# Recognition of a CoA-binding domain by a helical minibinder

The target is a bacterial CoA-binding domain-containing protein, possibly a single domain of it. Its site combines hydrophobic side chains from helices, strands and loops with several lysines and asparagines.

Target sequence: MDKAKIKKILFPRSIAVVGASEDRGKLGYNITENLLKLEFPGEVYLINPKHQEVFGRKSFPTLDSIGTSVDLVLSAVGAEATVEVAKKCAELDIDALVAYAASFREVGQDGSMLERELKAVAQESGLAV

Starting minibinder, 68 residues: MSEEEIEEYLEMFRRSKVGYQALYNSEGGKEDSIASKLYKAFKKALKEVEKDPEKAKEKYEELLDALA

The two are predicted to dock like this:
Amino acid sequence: MDKAKIKKILFPRSIAVVGASEDRGKLGYNITENLLKLEFPGEVYLINPKHQEVFGRKSFPTLDSIGTSVDLVLSAVGAEATVEVAKKCAELDIDALVAYAASFREVGQDGSMLERELKAVAQESGLAV
Amino acid sequence: MSEEEIEEYLEMFRRSKVGYQALYNSEGGKEDSIASKLYKAFKKALKEVEKDPEKAKEKYEELLDALA
């Protein structure tokens, strides 16, 4: 993994949360609340196609609707949707993705296939996962 | 190293500490996660640079090299 990509993982100036939510039953609740509550001193972009606001902050329907580059994407959606997030990151030349979703290994054989697909997308695009 | 350069490194360390603190807290404080390790590393690095600001660039390069 090259040094420029490691820098974006270690020192992100902006973070996008895919699956951001204020619904306590959703995977993205804790990370969204904590980023806002701790007042992350960089840019935070919240992505949720179903809601225009999350915790009173603007929510974007898609990663590309932000209109600017993002250093780090956190995926708080399910494993299958996270593979699609990785493909979108590759299309947008976003270099770093953290898959916050439930472990791909815990989903059994289907999860193992999704993990291999995610790694293949990362290898083809240079995306760090 | 100028005061502006030192402050830029301090801002980088603070930003990373907060970001990974958010991830660590979201995982319920799991001690063996990548987020836990990075949060603690940035917390330690920030304290060291606050004590010796002239080492800010050295600590930055150490973190990059450790994960390279």

Binder helix 1 makes most of the starting contacts, while helices 2 and 3 meet the target around Leu10 and Phe11. All structures and outcomes here are computed predictions, without experimental confirmation. Each mutant derives from the template, the best design so far.

## 1. Val18 to Met

Val18, in helix 1, rests against target Leu38, Phe40 and Pro41. In the Met mutant, predicted binding is weaker than in the template. Only the Pro41 contact survives, suggesting that compact, branched valine fits this patch better.

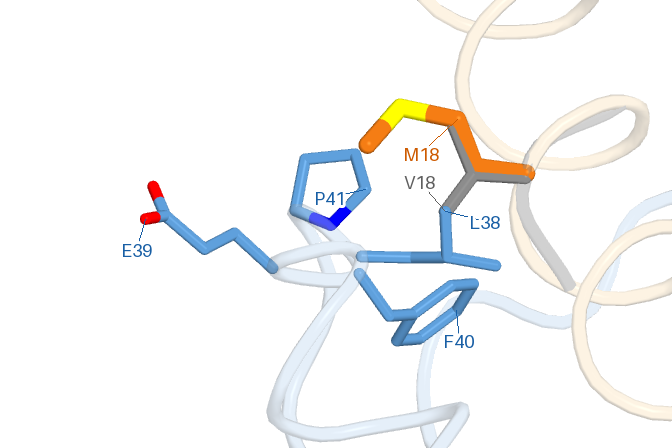
Val18 to Met, with the old side chain gray, the new one orange and target residues, including Leu38, Phe40 and Pro41, blue. In every panel, a dashed line is a polar contact in that particular model; only those that persist from model to model count as bonds in the text.

## 2. Ala22 to Leu

Ala22, a turn further along, lies against target Asn34 and Leu35. Due to leucine, the modelled interaction is severely undermined. No reliable binding arrangement emerges, probably because the larger side chain lacks room.

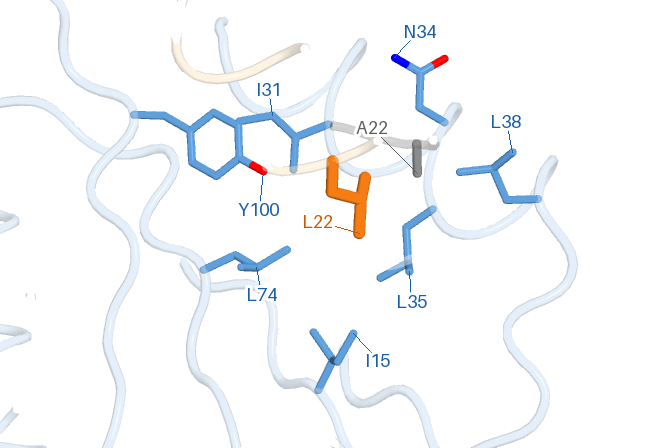
Ala22 to Leu beside target Ile31, Asn34 and Leu35.

## 3. Gln21 to Glu

Gln21 of helix 1 touches target Leu38. Following mutation to Glu, predicted binding is essentially unaltered, and the template stays. Glutamate, similar in shape, keeps the contact despite its charge.

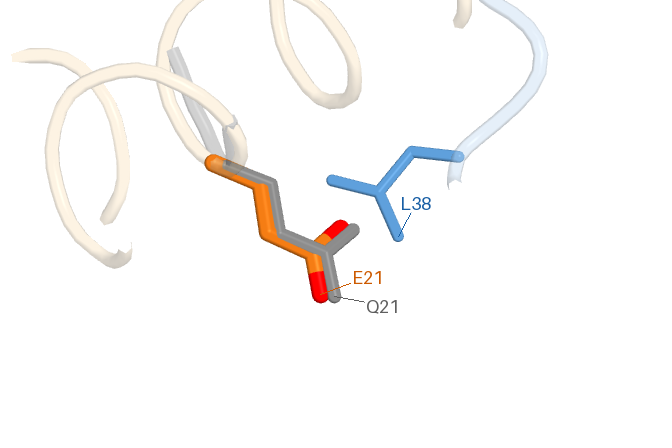
Gln21 to Glu beside target Leu38.

## 4. Arg15 to Trp

Arg15, in helix 1, hydrogen-bonds to the backbone of target Pro12 and lies along Arg13, Phe40 and Pro41. The Trp mutant is predicted to perform far worse than the template. Its placement is uncertain; a rigid indole presumably cannot reproduce arginine's flexible reach and polar tip.

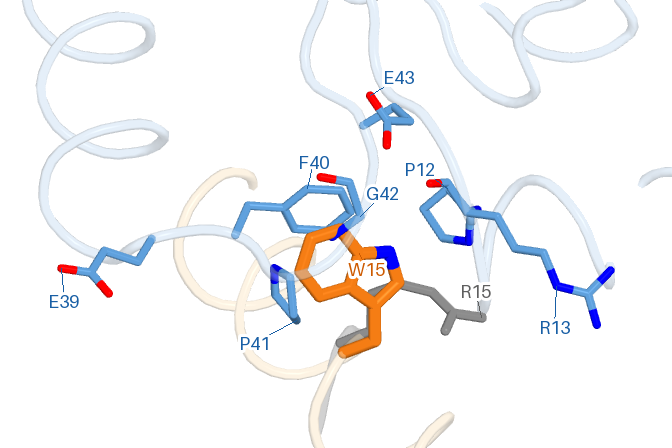
Arg15 to Trp, overlaid on the template's pose, near target Pro12, Arg13 and Phe40.

## 5. Leu23 to Ser, Glu27 to Asn, Leu63 to Phe

In helix 1, Leu23 contacts target Ile31 and Leu74, and Glu27 meets target Tyr100 through packing and a backbone hydrogen bond. Leu63, in helix 3, grazes target Leu10 and Phe11. With these mutations, the binder likely ranks far below the template. No dependable complex is modelled. Lost hydrophobic packing at position 23 is plausible, but no mutation is isolated.

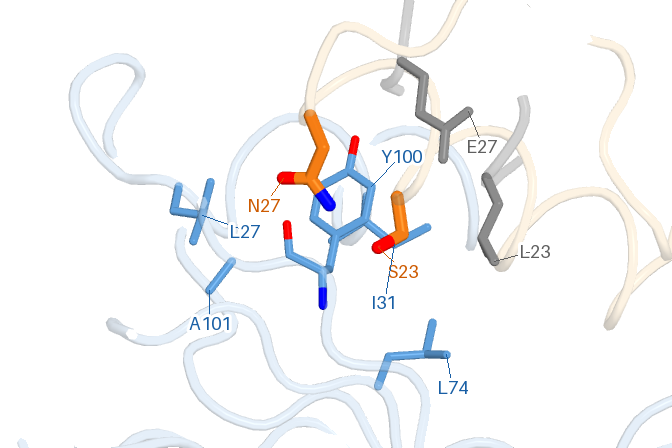
Leu23 to Ser and Glu27 to Asn, overlaid on the template's pose, near target Ile31, Leu74 and Tyr100.

## 6. Arg15 to Ile

Binder Arg15 combines packing with its hydrogen bond to target Pro12. In the Ile mutant, computed binding is weaker. Isoleucine retains target Phe40 and Pro41 but loses Arg13 and the hydrogen bond, so nonpolar contact alone seems insufficient.

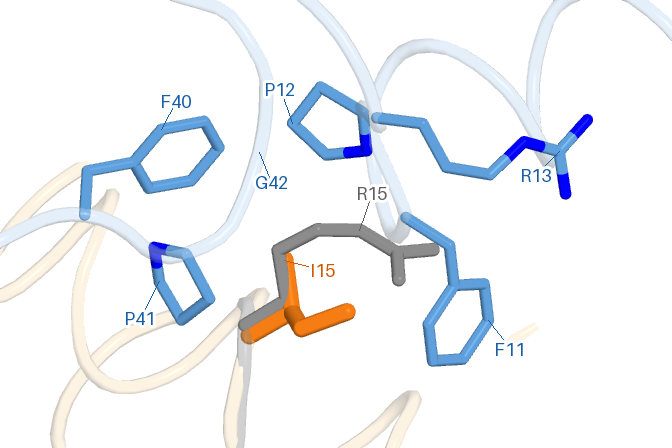
Arg15 to Ile near target Pro12, Phe40 and Pro41.

## 7. Glu61 to Gln, Leu64 to Phe

In helix 3, Glu61 brushes target Lys3, and Leu64 sits against target Ile6, Lys7 and Phe11. Due to this pair, the predicted interaction is undermined. Gln61 has no stable contact, Phe64 keeps only target Phe11, and binder Tyr60 and Leu67 lose their packing. The bulky ring may displace the helix.

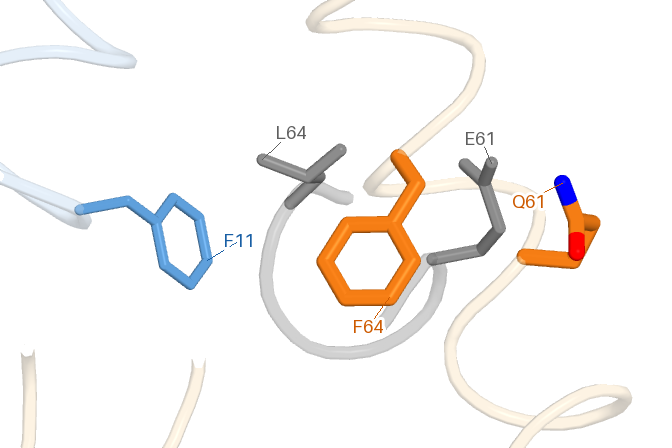
Leu64 to Phe and Glu61 to Gln near target Phe11, with the template overlaid on the new pose.

## 8. Leu38 to Tyr

The binder's Leu38, in helix 2, scarcely reaches target Leu10. Following mutation to Tyr, predicted binding is enhanced, and this mutant becomes the template. The ring packs against Leu10, apparently closing a gap. Binder Leu23 also gains target Tyr100, and binder Ala68 gains target Ile6.

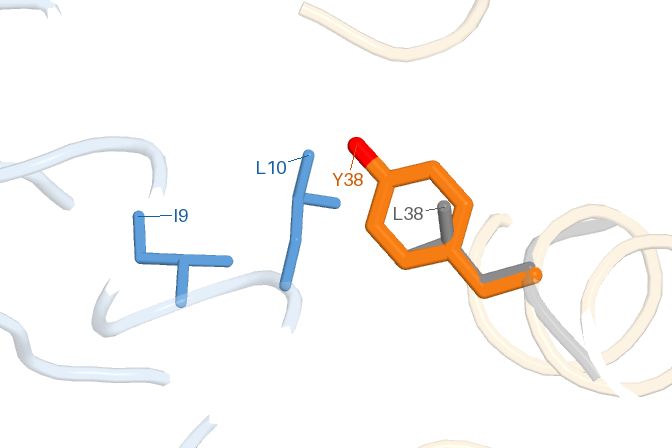
Binder Leu38 to Tyr beside target Ile9 and Leu10.

## 9. Tyr20 to Phe

Tyr20, in helix 1, hydrogen-bonds to the backbone of target Ile9. The Phe mutant is expected to perform worse than the template. Its ring contacts target Leu10, which apparently does not compensate for losing the hydroxyl's bond.

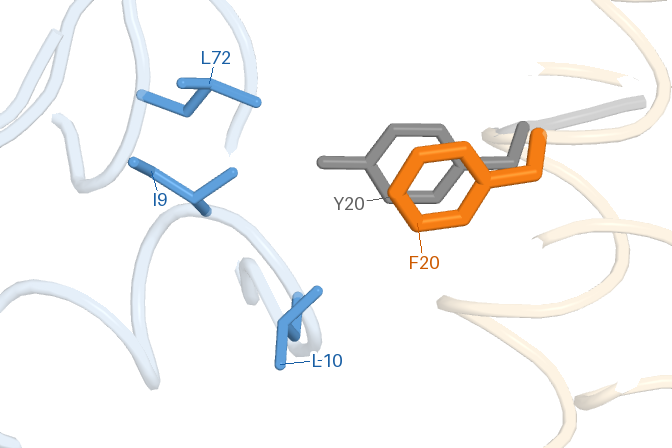
Tyr20 to Phe near target Ile9, Leu10 and Leu72.

## 10. Val18 to His, Ala22 to Leu

Val18 covers target Leu38, Phe40 and Pro41; Ala22 meets target Leu35 and Asn34, hydrogen-bonding to the latter through its backbone. With both mutations, the binder likely ranks far below the template. It finds no convincing pose, as with Leu22 alone, so histidine's share is unknown.

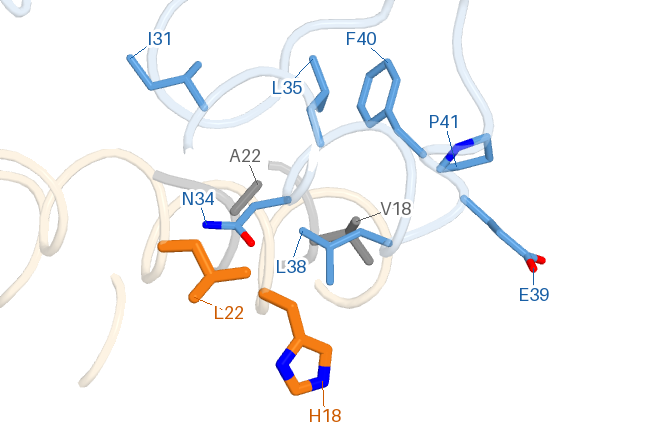
Ala22 to Leu and Val18 to His near target Asn34, Leu35 and Phe40.

## 11. Ala41 to Met, Lys55 to Leu, Tyr60 to Glu

Ala41 (helix 2) and Lys55 (helix 3) lack lasting target contacts, while Tyr60 leans on target Phe11. In this mutant, modelled binding is about as strong as in the template, which is retained. Glu60 keeps Phe11 and forms a salt bridge with target Lys7, and binder Glu61 pairs with target Lys3. Met41 only skims target Leu10, and Leu55 stays clear. Exposed ion pairs may barely repay the cost of shedding water.

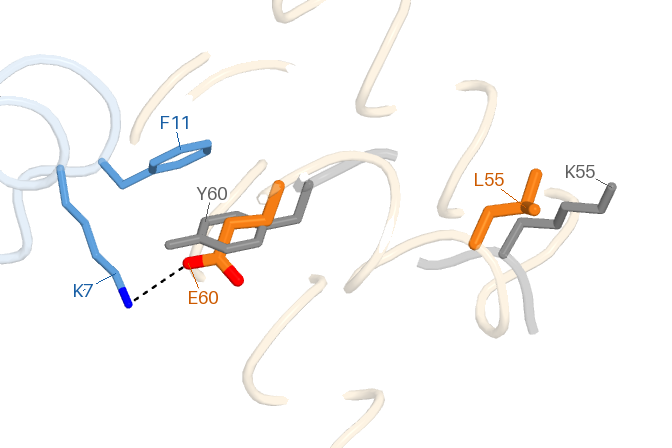
Tyr60 to Glu and Lys55 to Leu with target Lys7 and Phe11.

## 12. Ala22 to Glu, Ser26 to Asn

Ala22 adjoins target Asn34 and Leu35; Ser26, also in helix 1, touches target Asn30 and Ile31 and hydrogen-bonds to Tyr100. Due to these mutations, the computed interaction is greatly undermined. Glu22 bonds to Asn34 but loses Leu35, Asn26 disengages, and binder Arg15 loses its bond to target Pro12. Larger side chains probably prevent the helix from seating closely.

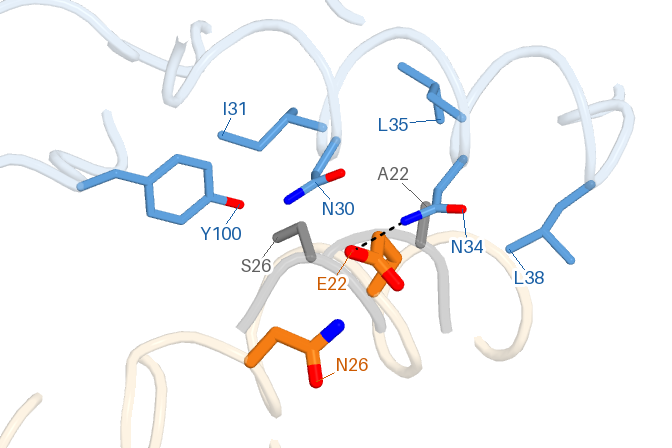
Ala22 to Glu and Ser26 to Asn near target Asn30, Asn34 and Tyr100.

## 13. Arg14 to Gln, Tyr38 to Ser

Arg14, in helix 1, grazes target Pro41, and Tyr38 rests on target Leu10. Following these mutations, predicted binding is sharply reduced. Gln14 makes no stable contact. Ser38 still meets Leu10, but binder Gln21, Leu23 and Phe42 each lose packing. Removing the ring may shift the interface, though Gln14 could contribute.

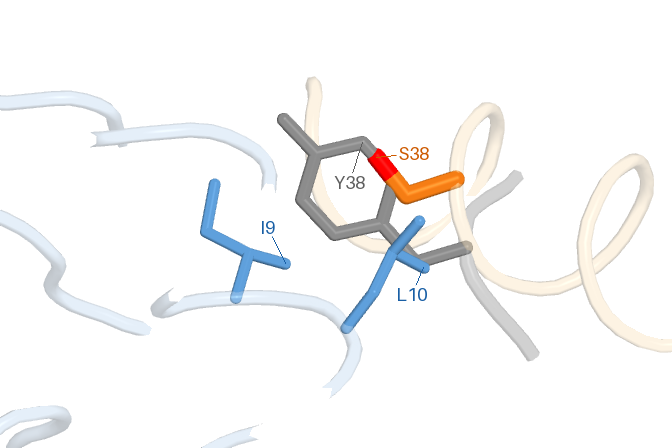
Tyr38 to Ser near target Ile9 and Leu10, with the template overlaid on the new pose.

## 14. Ser16 to Ala

Ser16, in helix 1, hydrogen-bonds to the backbone of target Leu10. The Ala mutant is predicted to perform on par with the template and is not adopted. Ala16 packs against target Phe11, while binder Arg15 bonds to that residue's backbone, perhaps offsetting the lost bond.

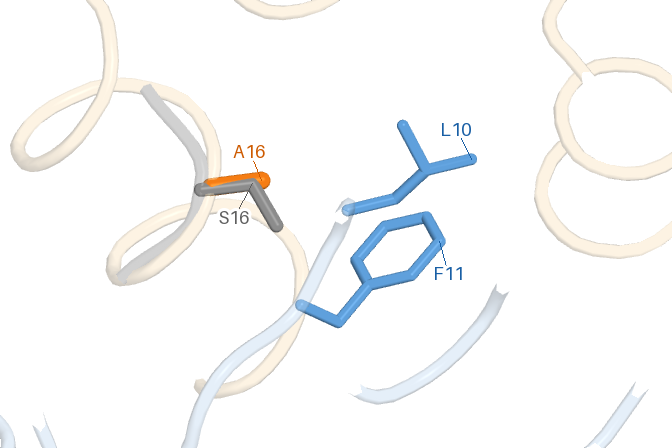
Ser16 to Ala beside target Leu10 and Phe11.

## 15. Gly19 to Leu, Tyr60 to Glu

Gly19, in helix 1, hardly reaches target Ile15, Leu35 and Phe40; Tyr60 contacts target Phe11. With both mutations, the binder likely ranks above the template, and replaces it. Leu19 nestles among target Pro12, Ile15, Phe40 and Leu74, and the salt bridges to target Lys7 and Lys3 reappear. Filling this hydrophobic pocket is the likelier cause, since mutant 11 carries Glu60 without benefit, but Leu19 is not tested alone.

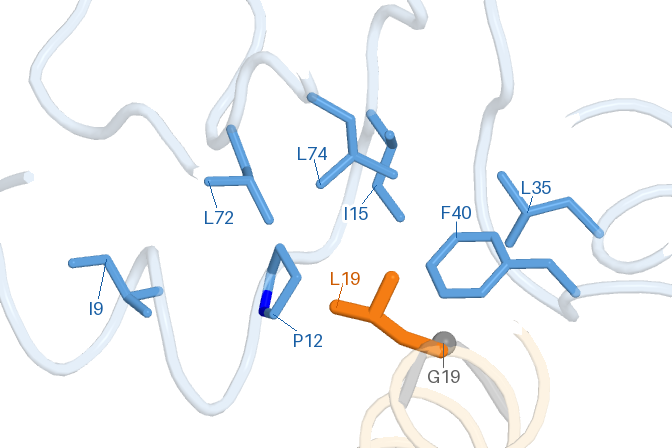
Gly19 to Leu among target Pro12, Ile15, Phe40 and Leu74.

## 16. Glu11 to Asp, Leu63 to Lys

Glu11, in helix 1, brushes target Pro41, and Leu63 now packs against target Phe11. In the double mutant, predicted binding is far weaker. Asp11 keeps its marginal contact, but Lys63 disengages, binder Leu64 loses Phe11, and binder Glu60 loses its salt bridge. Lysine probably suits this nonpolar contact poorly.

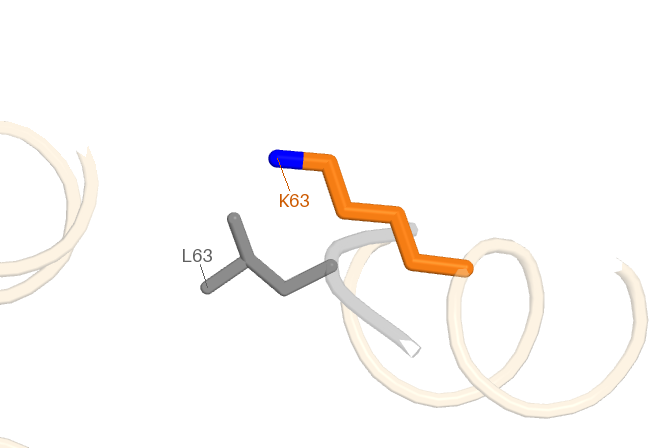
Leu63 to Lys, with the template overlaid on the new pose.

## 17. Ser33 to Thr, Phe42 to Ile, Leu64 to Ile

Ser33, in a loop, has no persistent target contact. Phe42, in helix 2, meets target Leu10 and Phe11, and Leu64 meets target Lys3, Ile6, Lys7 and Phe11. Following these mutations, modelled binding is enhanced, giving a new template. Thr33 remains free, Ile42 only grazes Leu10, and Ile64 keeps the same partners. Binder Ser16 and Tyr20 gain packing, but other contacts disappear, leaving the improvement without a clear explanation.

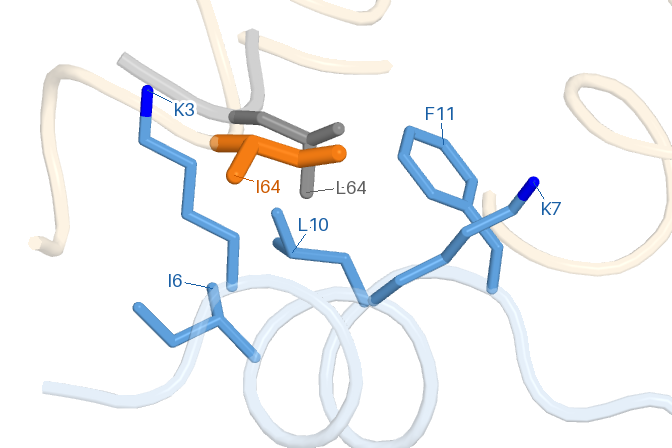
Leu64 to Ile near target Lys3, Ile6, Lys7 and Phe11.

## 18. Asn25 to Arg, Ile42 to Gly, Leu67 to Val

Asn25, in helix 1, skims target Asn34 and Leu38, and Ile42 skims target Leu10. Leu67, in helix 3, lies against target Ile6 and Leu10. Following these mutations, predicted binding is about unaltered, and the template stands. Arg25 packs against target Leu38, Gly42 loses contact, and Val67 keeps both partners, so small gains and losses may cancel.

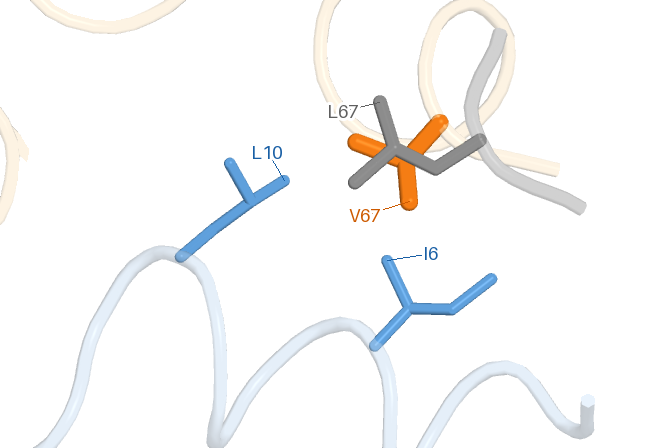
Leu67 to Val beside target Ile6 and Leu10.

## What the target wants from a binder

The best design is mutant 17, predicted to bind far better than the starting minibinder. It carries Gly19 to Leu, Ser33 to Thr, Leu38 to Tyr, Phe42 to Ile, Tyr60 to Glu and Leu64 to Ile.

Final sequence: MSEEEIEEYLEMFRRSKVLYQALYNSEGGKEDTIASKYYKAIKKALKEVEKDPEKAKEKEEELIDALA

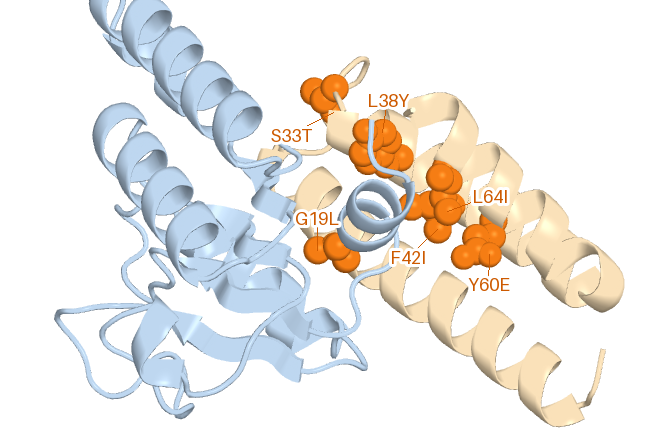
The final complex, with the target pale blue, the binder pale orange and side chains that differ from the start as orange spheres.

Along binder helix 1, the predictions favor compact Val18, pocket-filling Leu19, hydrophobic Leu23, and small residues at 22 and probably 26. They also favor Arg15 and Tyr20, which hydrogen-bond to the target backbone; the bond from Ser16 appears dispensable.

On helices 2 and 3, they favor Tyr38 against target Leu10 and aliphatic residues at 63, 64 and 67 around target Ile6, Leu10 and Phe11. Position 42 appears tolerant, and salt bridges to target Lys3 and Lys7 are accommodated without clear independent benefit.

They disfavor enlarging binder Ala22, lengthening Val18, making position 15 hydrophobic and removing the Tyr20 hydroxyl. Combined mutants also caution, less certainly, against serine at 23 or 38, lysine at 63 and phenylalanine at 64.